# Mutating a minibinder against a Desulfovibrio Nudix hydrolase domain-containing protein

Target, a Nudix hydrolase domain-containing protein from Desulfovibrio: MDQSLYPGLKNAASFLEVVDGRNAPLCIMAEKDVLRQRLRHRATALLIRDSTGRALLSFREGQGWGFSSFAMVRAGQSFEECARDMLQEDWGEQGGRLLSLGLCPPCRESRQAFVALFEARLPAALAAQKALDPDRSMLLDYDELKGLGAHFGDLLSPFMRVAVQGGYVRPR

Starting minibinder: SKEELREFIREILAKAGGFSPERVEYLEKLLERGRYELVAVIAKEYIHSEEDVEKLREMLEEVQK

Predicted complex (target, then binder):
């Protein structure tokens, strides 16, 4: 069973593709085993922007403020398919343009994932609606995000800090 | 009352041991731009008493009127 071949896996575990240091496929393993063994795998991060170019950060308990959405890429799924699924599932946007921001190599902060970074814009009203709960989301312009990373970087999730410091999040 | 909020934020950071002039300047810049909820999100991470959290909330509501 894939996720559609494994109907019970939505509630238990997912399967990931384990990759080598050059992102080439090696095998398929259950998510728990991949993470427990710290094996290289794939993930996708999505940064939502509003119509003025502000970035929407999401709070994750135990990590801090990070990308709008983040998910491990399932076995049989491409990075772009993962990003489109997140955009639809988390933000209700099906046809929006995805802009690639690059591929971040495996690191401790991504738990050894190659992370493909994408951004997408939402209409201002939808972005504002999604950012209504200040404990779970916030919209930042570039100067604010840069300053947050420089002066309060411990509030950013570890991978978000890597992405900001690595120049993956740019002024629009 | 914006001056009272600015002074309270300085006090919070100093009490928490995370004070630096650059941090205070960043937060004051946010206050000048009216970014009160962002300031609250940041400042709450450095408040350890329920009394100070409530005081921050009250001061922010007052400034946002």
């Amino acid at each position: 069973m894939d996720q559609s071949l494994y109907p019970g896996l939505k509630n238990a575990a997912s399967f990931l593709e384990v990759v080598d240091g050059r992102n080439a496929p090696l095998c398929i393993m259950a998510e728990k085993d991949v993470l427990r063994q710290r094996l290289r795998h794939r993930a996708t991060a999505l940064l939502i922007r509003d119509s003025t170019g502000r970035a929407l950060l999401s709070f994750r308990e135990g990590q801090g403020w990070g990308f709008s959405s983040f998910a491990m890429v399932r076995a049989g799924q491409s990075f772009e398919e993962c990003a489109r699924d997140m955009l639809q599932e988390d933000w209700g946007e099906q046809g929006g343009r995805l802009l690639s921001l690059g591929l971040c190599p495996p690191c401790r902060e991504s738990r050894q994932a190659f992370v493909a970074l994408f951004e997408a814009r939402l209409p201002a009203a939808l972005a504002a609606q999604k950012a209504l709960d200040p404990d779970r989301s916030m919209l930042l312009d570039y100067d604010e995000l840069k300053g947050l990373g420089a002066h309060f970087g411990d509030l950013l999730s570890p991978f978000m800090r890597v992405a900001v410091q690595g120049g993956y999040v740019r002024p629009r | 009352s914006k001056e009272e909020l600015r002074e309270f934020i300085r006090e919070i950071l100093a009490k928490a041991g995370g004070f630096s002039p650059e941090r205070v300047e960043y937060l004051e810049k946010l206050l000048e731009r009216g970014r009160y909820e962002l300031v609250a999100v940041i400042a709450k991470e450095y408040i350890h008493s329920e009394e100070d959290v409530e005081k921050l909330r009250e001061m922010l509501e007052e400034v946002q009127k």

Every structure and outcome here comes from a prediction model, and no binding was measured.

## Step 1

L30I+R33D+R35V+E37K ranks far worse than the starting design, which stays the reference. Originally, the binder's Arg33 forms salt bridges with the target's Asp141 and Glu144, while Arg35 also pairs with Glu144. The variant has no reliable pose, so its contacts are unknown. Removing both arginines and putting an aspartate near this acidic patch is a plausible cause.

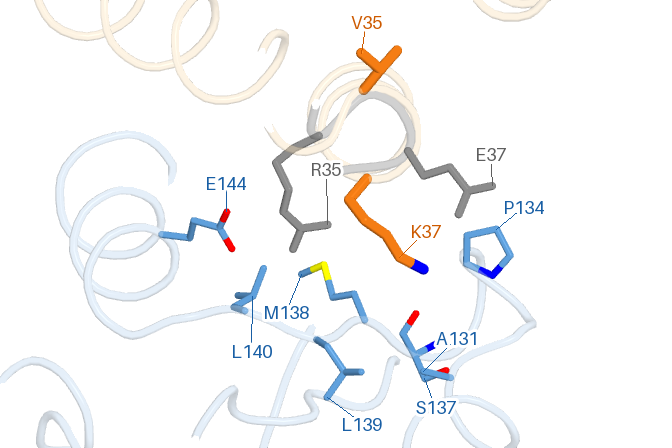
E37K and R35V, overlaid on the earlier pose near the target's Pro134, Leu139 and Glu144, with old side chains gray, new ones orange and target residues blue. Each close-up shows one of several predicted models, with close polar atoms joined by dashes; the discussion ignores those that don't recur across predictions.

## Step 2

With E22H+Y26I+L38G+V41Y, predicted affinity falls sharply, and the model cannot place the binder with confidence. In the reference, the binder's Tyr26 lies against the target's Gly147, Leu148, His151 and Phe152 and makes backbone hydrogen bonds, while its Leu38 covers Met138 and Leu140. Isoleucine has no side-chain hydrogen bond to offer, and glycine leaves a gap, so two anchors probably go at once.

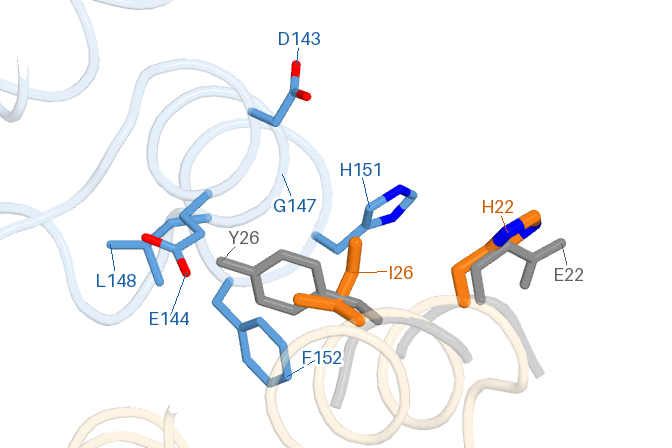
Y26I and E22H beside the target's Gly147, Leu148, His151 and Phe152.

## Step 3

R23H+L30Y+I42Y+K44R also ranks much worse, again without a trustworthy pose. The binder's original Ile42 nestles against the target's Leu148, Phe152 and Leu155, where a larger, more polar tyrosine may fit badly. Histidine at 23 is also a poor substitute for arginine in the salt bridge to the target's Asp154.

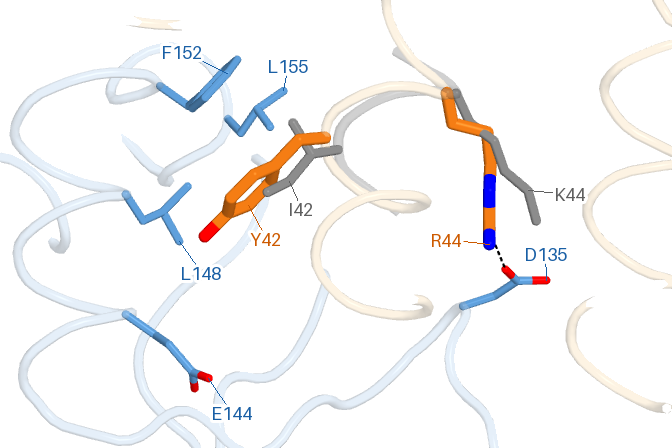
I42Y and K44R with the target's Asp135, Leu148, Phe152 and Leu155.

## Step 4

L30K+R35L+L38A+Y46N is predicted to bind far more weakly, and in a different pose. The binder's Lys30 takes over Arg35's bonds to the target's Glu144 and Leu139 backbone, but Leu35 and Ala38 make no lasting contact. Asn46 hydrogen bonds to the target's His151, where tyrosine had touched Phe152 and Asp154. The new polar contacts apparently cannot make up for the lost packing.

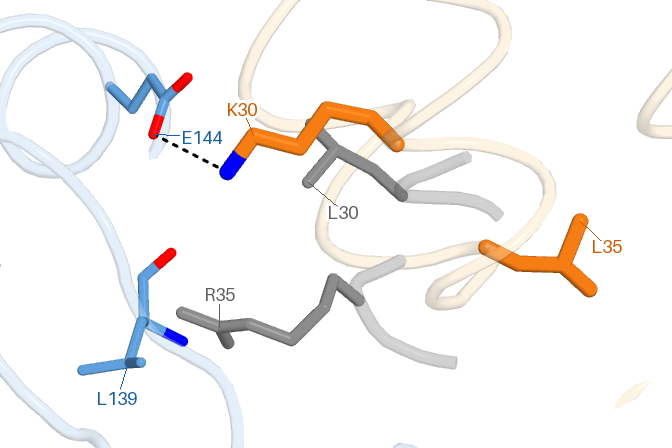
R35L and L30K near the target's Leu139 and Glu144, with the old binder overlaid on the new pose.

## Step 5

A40R+V41I+E45K+Y46F ranks better and becomes the reference. On the binder's third helix, Arg40 forms a salt bridge with the target's Asp135, whereas alanine made no stable contact. Ile41, Lys45 and Phe46 keep their predecessors' packing on the target's Trp65, Leu155 and Phe152, respectively.

The target's Asp154 loses both its hydrogen bond from position 46 and its salt bridge with Arg23, so neither seems essential. Adding positive charge against an acidic surface may explain the gain, though no mutation is tested alone.

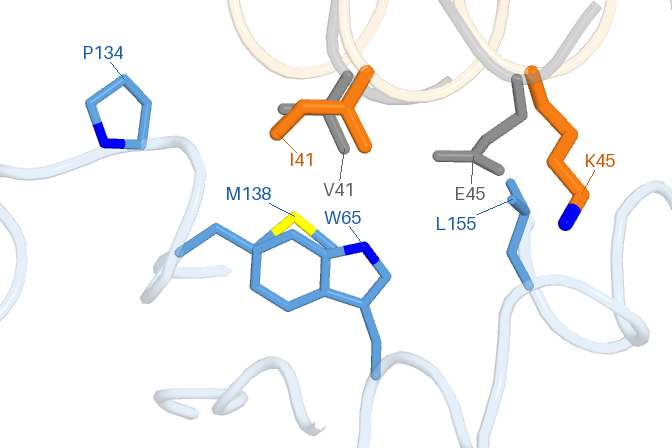
V41I and E45K beside the target's Trp65, Met138 and Leu155.

## Step 6

Predicted affinity drops steeply with R23Q+Y26S+L38H+K44D. The binder's Gln23 preserves arginine's contacts, and position 44 stays off the target. Ser26, however, reaches only the target's His151, losing the rest of tyrosine's broad footprint. His38 still touches the target's Met138 and Leu140, but brings a polar ring to a greasy patch. Those two mutations are the likeliest causes.

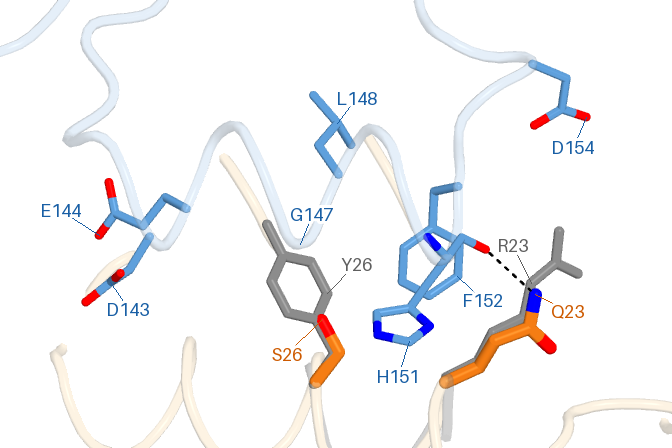
Y26S and R23Q near the target's Leu148, His151, Phe152 and Asp154.

## Step 7

E22Q+Y26H+R35S+E37D ranks worse than the reference. The binder's His26 keeps ring contacts with the target's Gly147, His151 and Phe152 but no longer reaches Glu144 or Leu148. Ser35 hydrogen bonds to the target's Glu144 yet misses the Leu139 backbone, and Arg33 loses its salt bridge to Glu144. The shorter side chains seem to loosen the network around that glutamate.

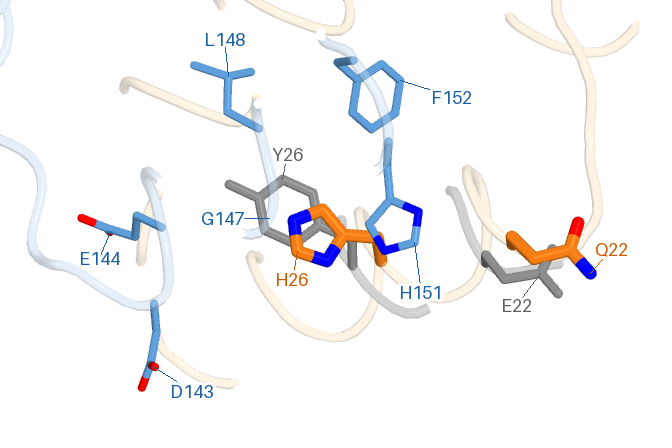
Y26H and E22Q alongside the target's Glu144, Gly147, Leu148 and His151.

## Step 8

Y26F+E37V+I41V+I42A is predicted to bind more weakly. The binder's Phe26 retains most of the ring packing, but without a hydroxyl it loses the hydrogen bonds to the target backbone at Glu144 and Leu148. Ala42 touches only the target's Phe152, giving up Leu148 and Leu155. Both valines keep the earlier contacts, so the missing hydroxyl, the smaller residue at 42, or both are probably responsible.

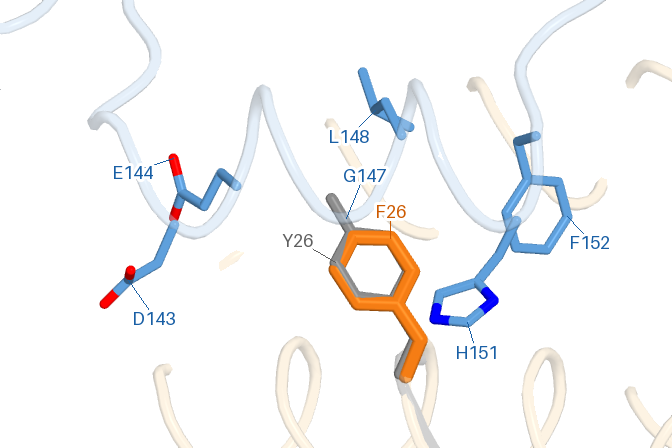
Y26F against the target's Glu144, Gly147, Leu148, His151 and Phe152.

## Step 9

R33Q+R35E+E37R+K45E ranks far worse. The binder's Gln33 abandons the salt bridges to the target's Asp141 and Glu144, and Glu35 puts a negative charge right beside Glu144. Tyr26 loses part of its hold too. Arg37 finds new hydrogen bonds to the target backbone at Ala131 and Ser137, and salt bridges appear elsewhere, but these seem to count for less than matching the charge around Glu144.

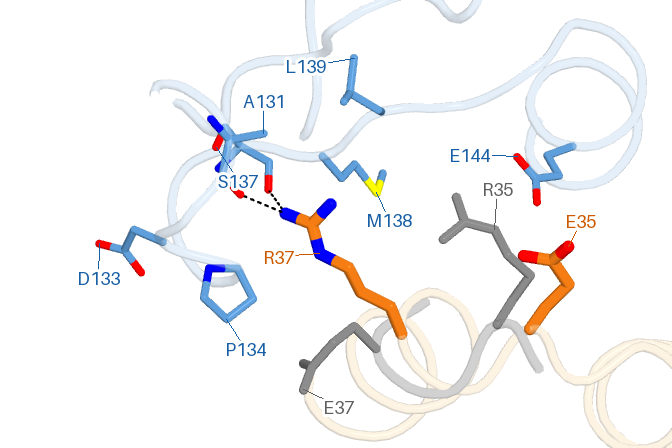
E37R and R35E with the target's Ala131, Ser137, Met138 and Glu144.

## Step 10

For R23F+L38N+R40F+I41M, predicted binding is much weaker. The binder's Phe23 cannot make arginine's hydrogen bond to the target's His151 backbone, and Phe40 gives up the salt bridge to Asp135, although Lys44 picks one up. Asn38 bonds to the target's Leu139 backbone but stops packing on Leu140. As with histidine, a polar residue at 38 looks like a poor trade for leucine.

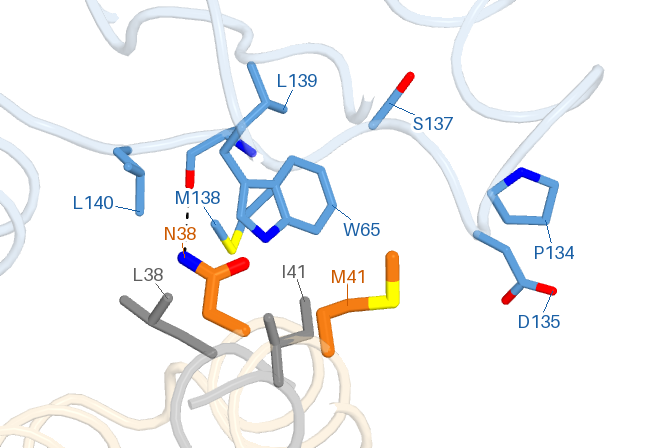
I41M and L38N near the target's Trp65, Asp135, Met138, Leu139 and Leu140.

## Step 11

With F19L+K29F+R35Q+K44R, predicted affinity rises, and this variant becomes the reference. On the binder's second helix, Phe29 lies against the target's Asp143 and Glu144, where lysine had no persistent contact. In the following loop, Gln35 replaces the salt bridge to Glu144 with a hydrogen bond and keeps the bond to the target's Leu139 backbone. Position 35 therefore seems to need reach and hydrogen bonding more than charge.

The binder's Leu38 and Ile41 also gain contacts with the target's Leu148 and Leu155, respectively. Leu19 and Arg44 have no stable partner. The extra packing could explain the improvement, but the credit belongs to the set.

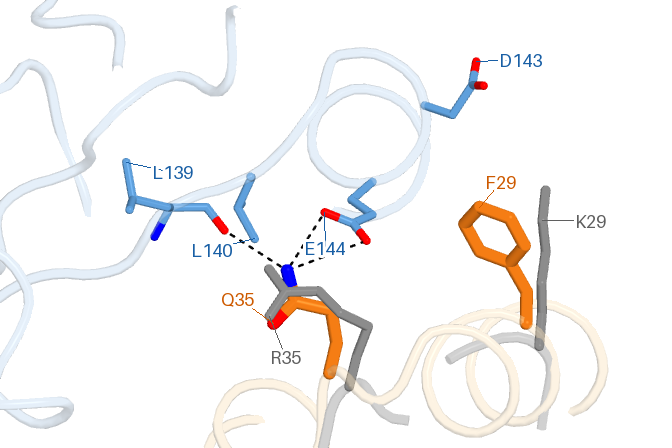
R35Q and K29F beside the target's Leu139, Asp143 and Glu144.

## Step 12

S1G+S20T+R23Q+I47V ranks worse. Three of these binder positions lie in loops with no lasting target contact, and Gln23 keeps the hydrogen bond to the target's His151 backbone and the packing on Phe152. Elsewhere, the binder's Glu22 slips off His151 and Ile42 off Leu148. The contacts at the mutated sites do not explain the decline.

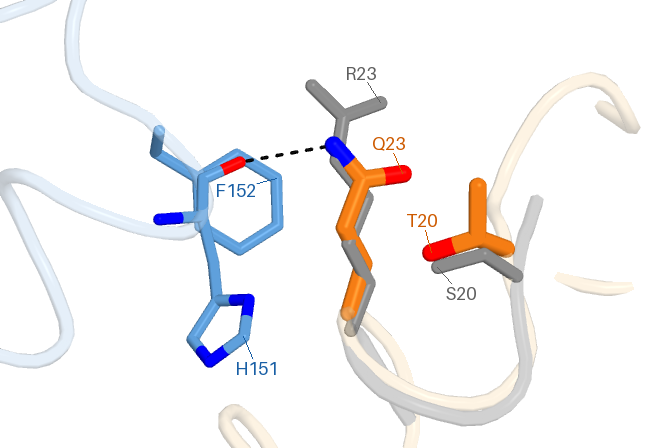
R23Q and S20T with the target's His151 and Phe152.

## Step 13

Y26W+I41R+I42G+K45Y is predicted to bind much more weakly. The binder's Trp26 covers the same target residues as tyrosine but makes neither backbone hydrogen bond. Gly42 only grazes the target's Phe152 and Leu155, Arg41 leaves Trp65, and Tyr45 leaves Leu155. Arg40's salt bridge disappears as well. Much of the third helix's hydrophobic grip is gone, which probably adds to any cost at 26.

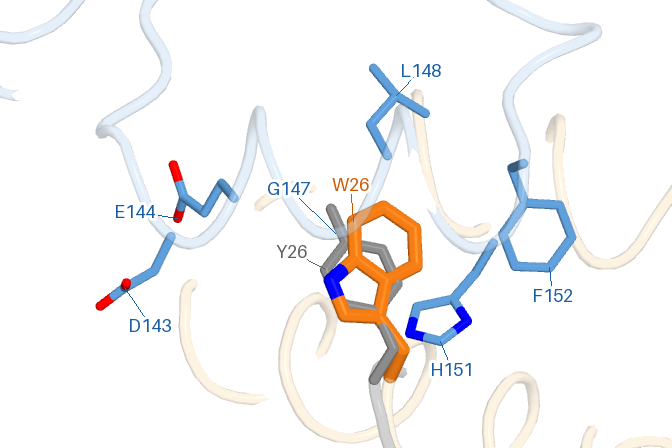
Y26W against the target's Glu144, Gly147, Leu148, His151 and Phe152.

## Step 14

Predicted affinity falls a long way with L13W+Y26L+I42W+K45Y. The binder's Trp42 touches more of the target than isoleucine did, adding Met138 and Leu140. Meanwhile, Leu26 loses the target's Glu144 and Leu148, Phe29 comes off Glu144, and Gln35 lets go of the Leu139 backbone. The bulky tryptophan may be prying its neighbors away, though losing Tyr26 could also explain this.

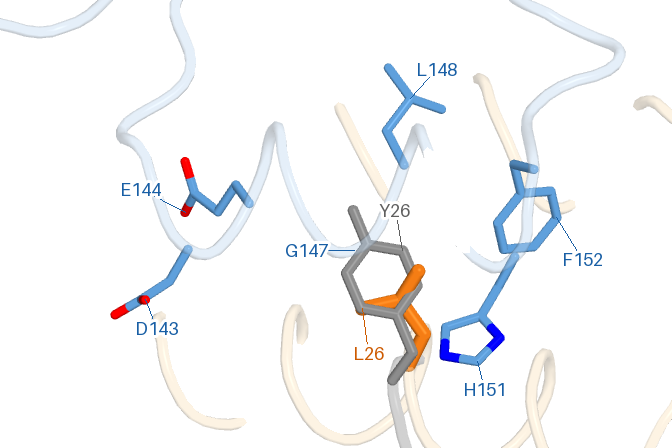
Y26L near the target's Gly147, Leu148, His151 and Phe152.

## Step 15

L13F+L30A+R40Y+F46H ranks worse than the reference. The binder's Ala30 no longer reaches the target's Glu144, and Tyr40 cannot replace the salt bridge to Asp135. His46 still rests on the target's Phe152, but Leu38 and Ile42 lose Leu140 and Leu148, respectively. The binder's Glu37 also ends up close to the like-charged Asp135, suggesting that Arg40 helps balance charge at this edge.

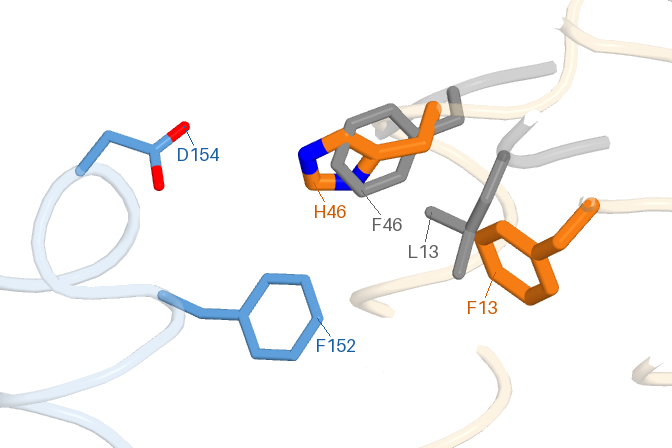
F46H and L13F with the target's Phe152 and Asp154.

## Step 16

R33Q+Q35Y+L38V+K45D ranks far worse. The binder's Gln33 again loses both salt bridges, and Tyr35 leans on the target's Glu144 without either of glutamine's hydrogen bonds. Val38 is still hydrophobic, but it loses the target's Met138, Leu140 and Leu148, so leucine's length appears to matter too. The binder's Tyr26 and Phe29 also stop packing on Glu144.

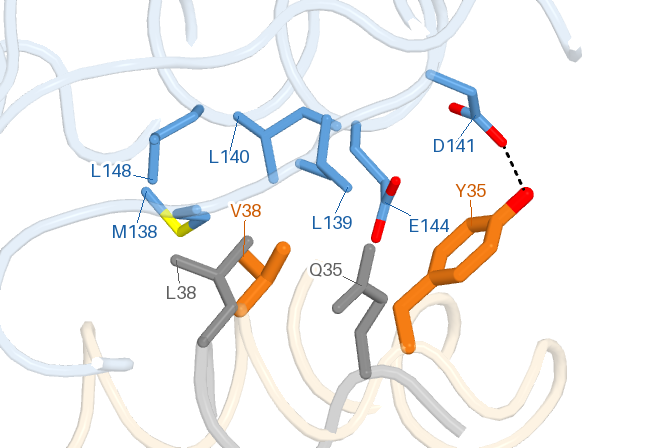
L38V and Q35Y near the target's Met138, Leu140, Glu144 and Leu148.

## What this target wants

The best design is the reference from step 11, which combines A40R+V41I+E45K+Y46F with F19L+K29F+R35Q+K44R. It ranks better than the start, and its interface is predicted with confidence.

Final sequence: SKEELREFIREILAKAGGLSPERVEYLEFLLERGQYELVRIIARKFIHSEEDVEKLREMLEEVQK

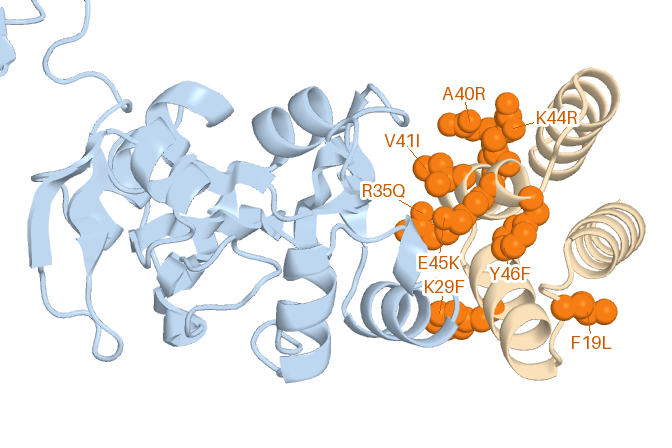
The whole final complex, with the target pale blue, the binder pale orange and side chains that differ from the start as orange spheres.

Because mutations always come in groups, the preferences at single positions are inferences. The predictions favor a hydrophobic center built on the binder's Tyr26, Leu38 and Ile42. Tyrosine supplies both a ring for the target's Gly147, Leu148, His151 and Phe152 and hydrogen bonds to its backbone. Leu38 and Ile42 offer medium-sized aliphatic side chains to the patch formed by the target's Met138, Leu140, Leu148, Phe152 and Leu155. Every variant that replaces one of these three ranks worse. The binder's Ile41 and Phe46 extend the packing to the target's Trp65 and Phe152.

Around that center, the predictions favor arginine at binder position 33 for the target's Asp141 and Glu144, and at 40 for Asp135. They favor long hydrogen-bond donors at 35 (glutamine or arginine) and 23 (arginine), reaching the target backbone at Leu139 and His151, with Phe29 and Leu30 packed against Glu144.

Avoid acidic residues facing the target's Glu144, small or polar residues at binder position 38, and either cavities or bulky rings at 42. In these predictions, extra contacts elsewhere do not make up for disturbing the central anchors.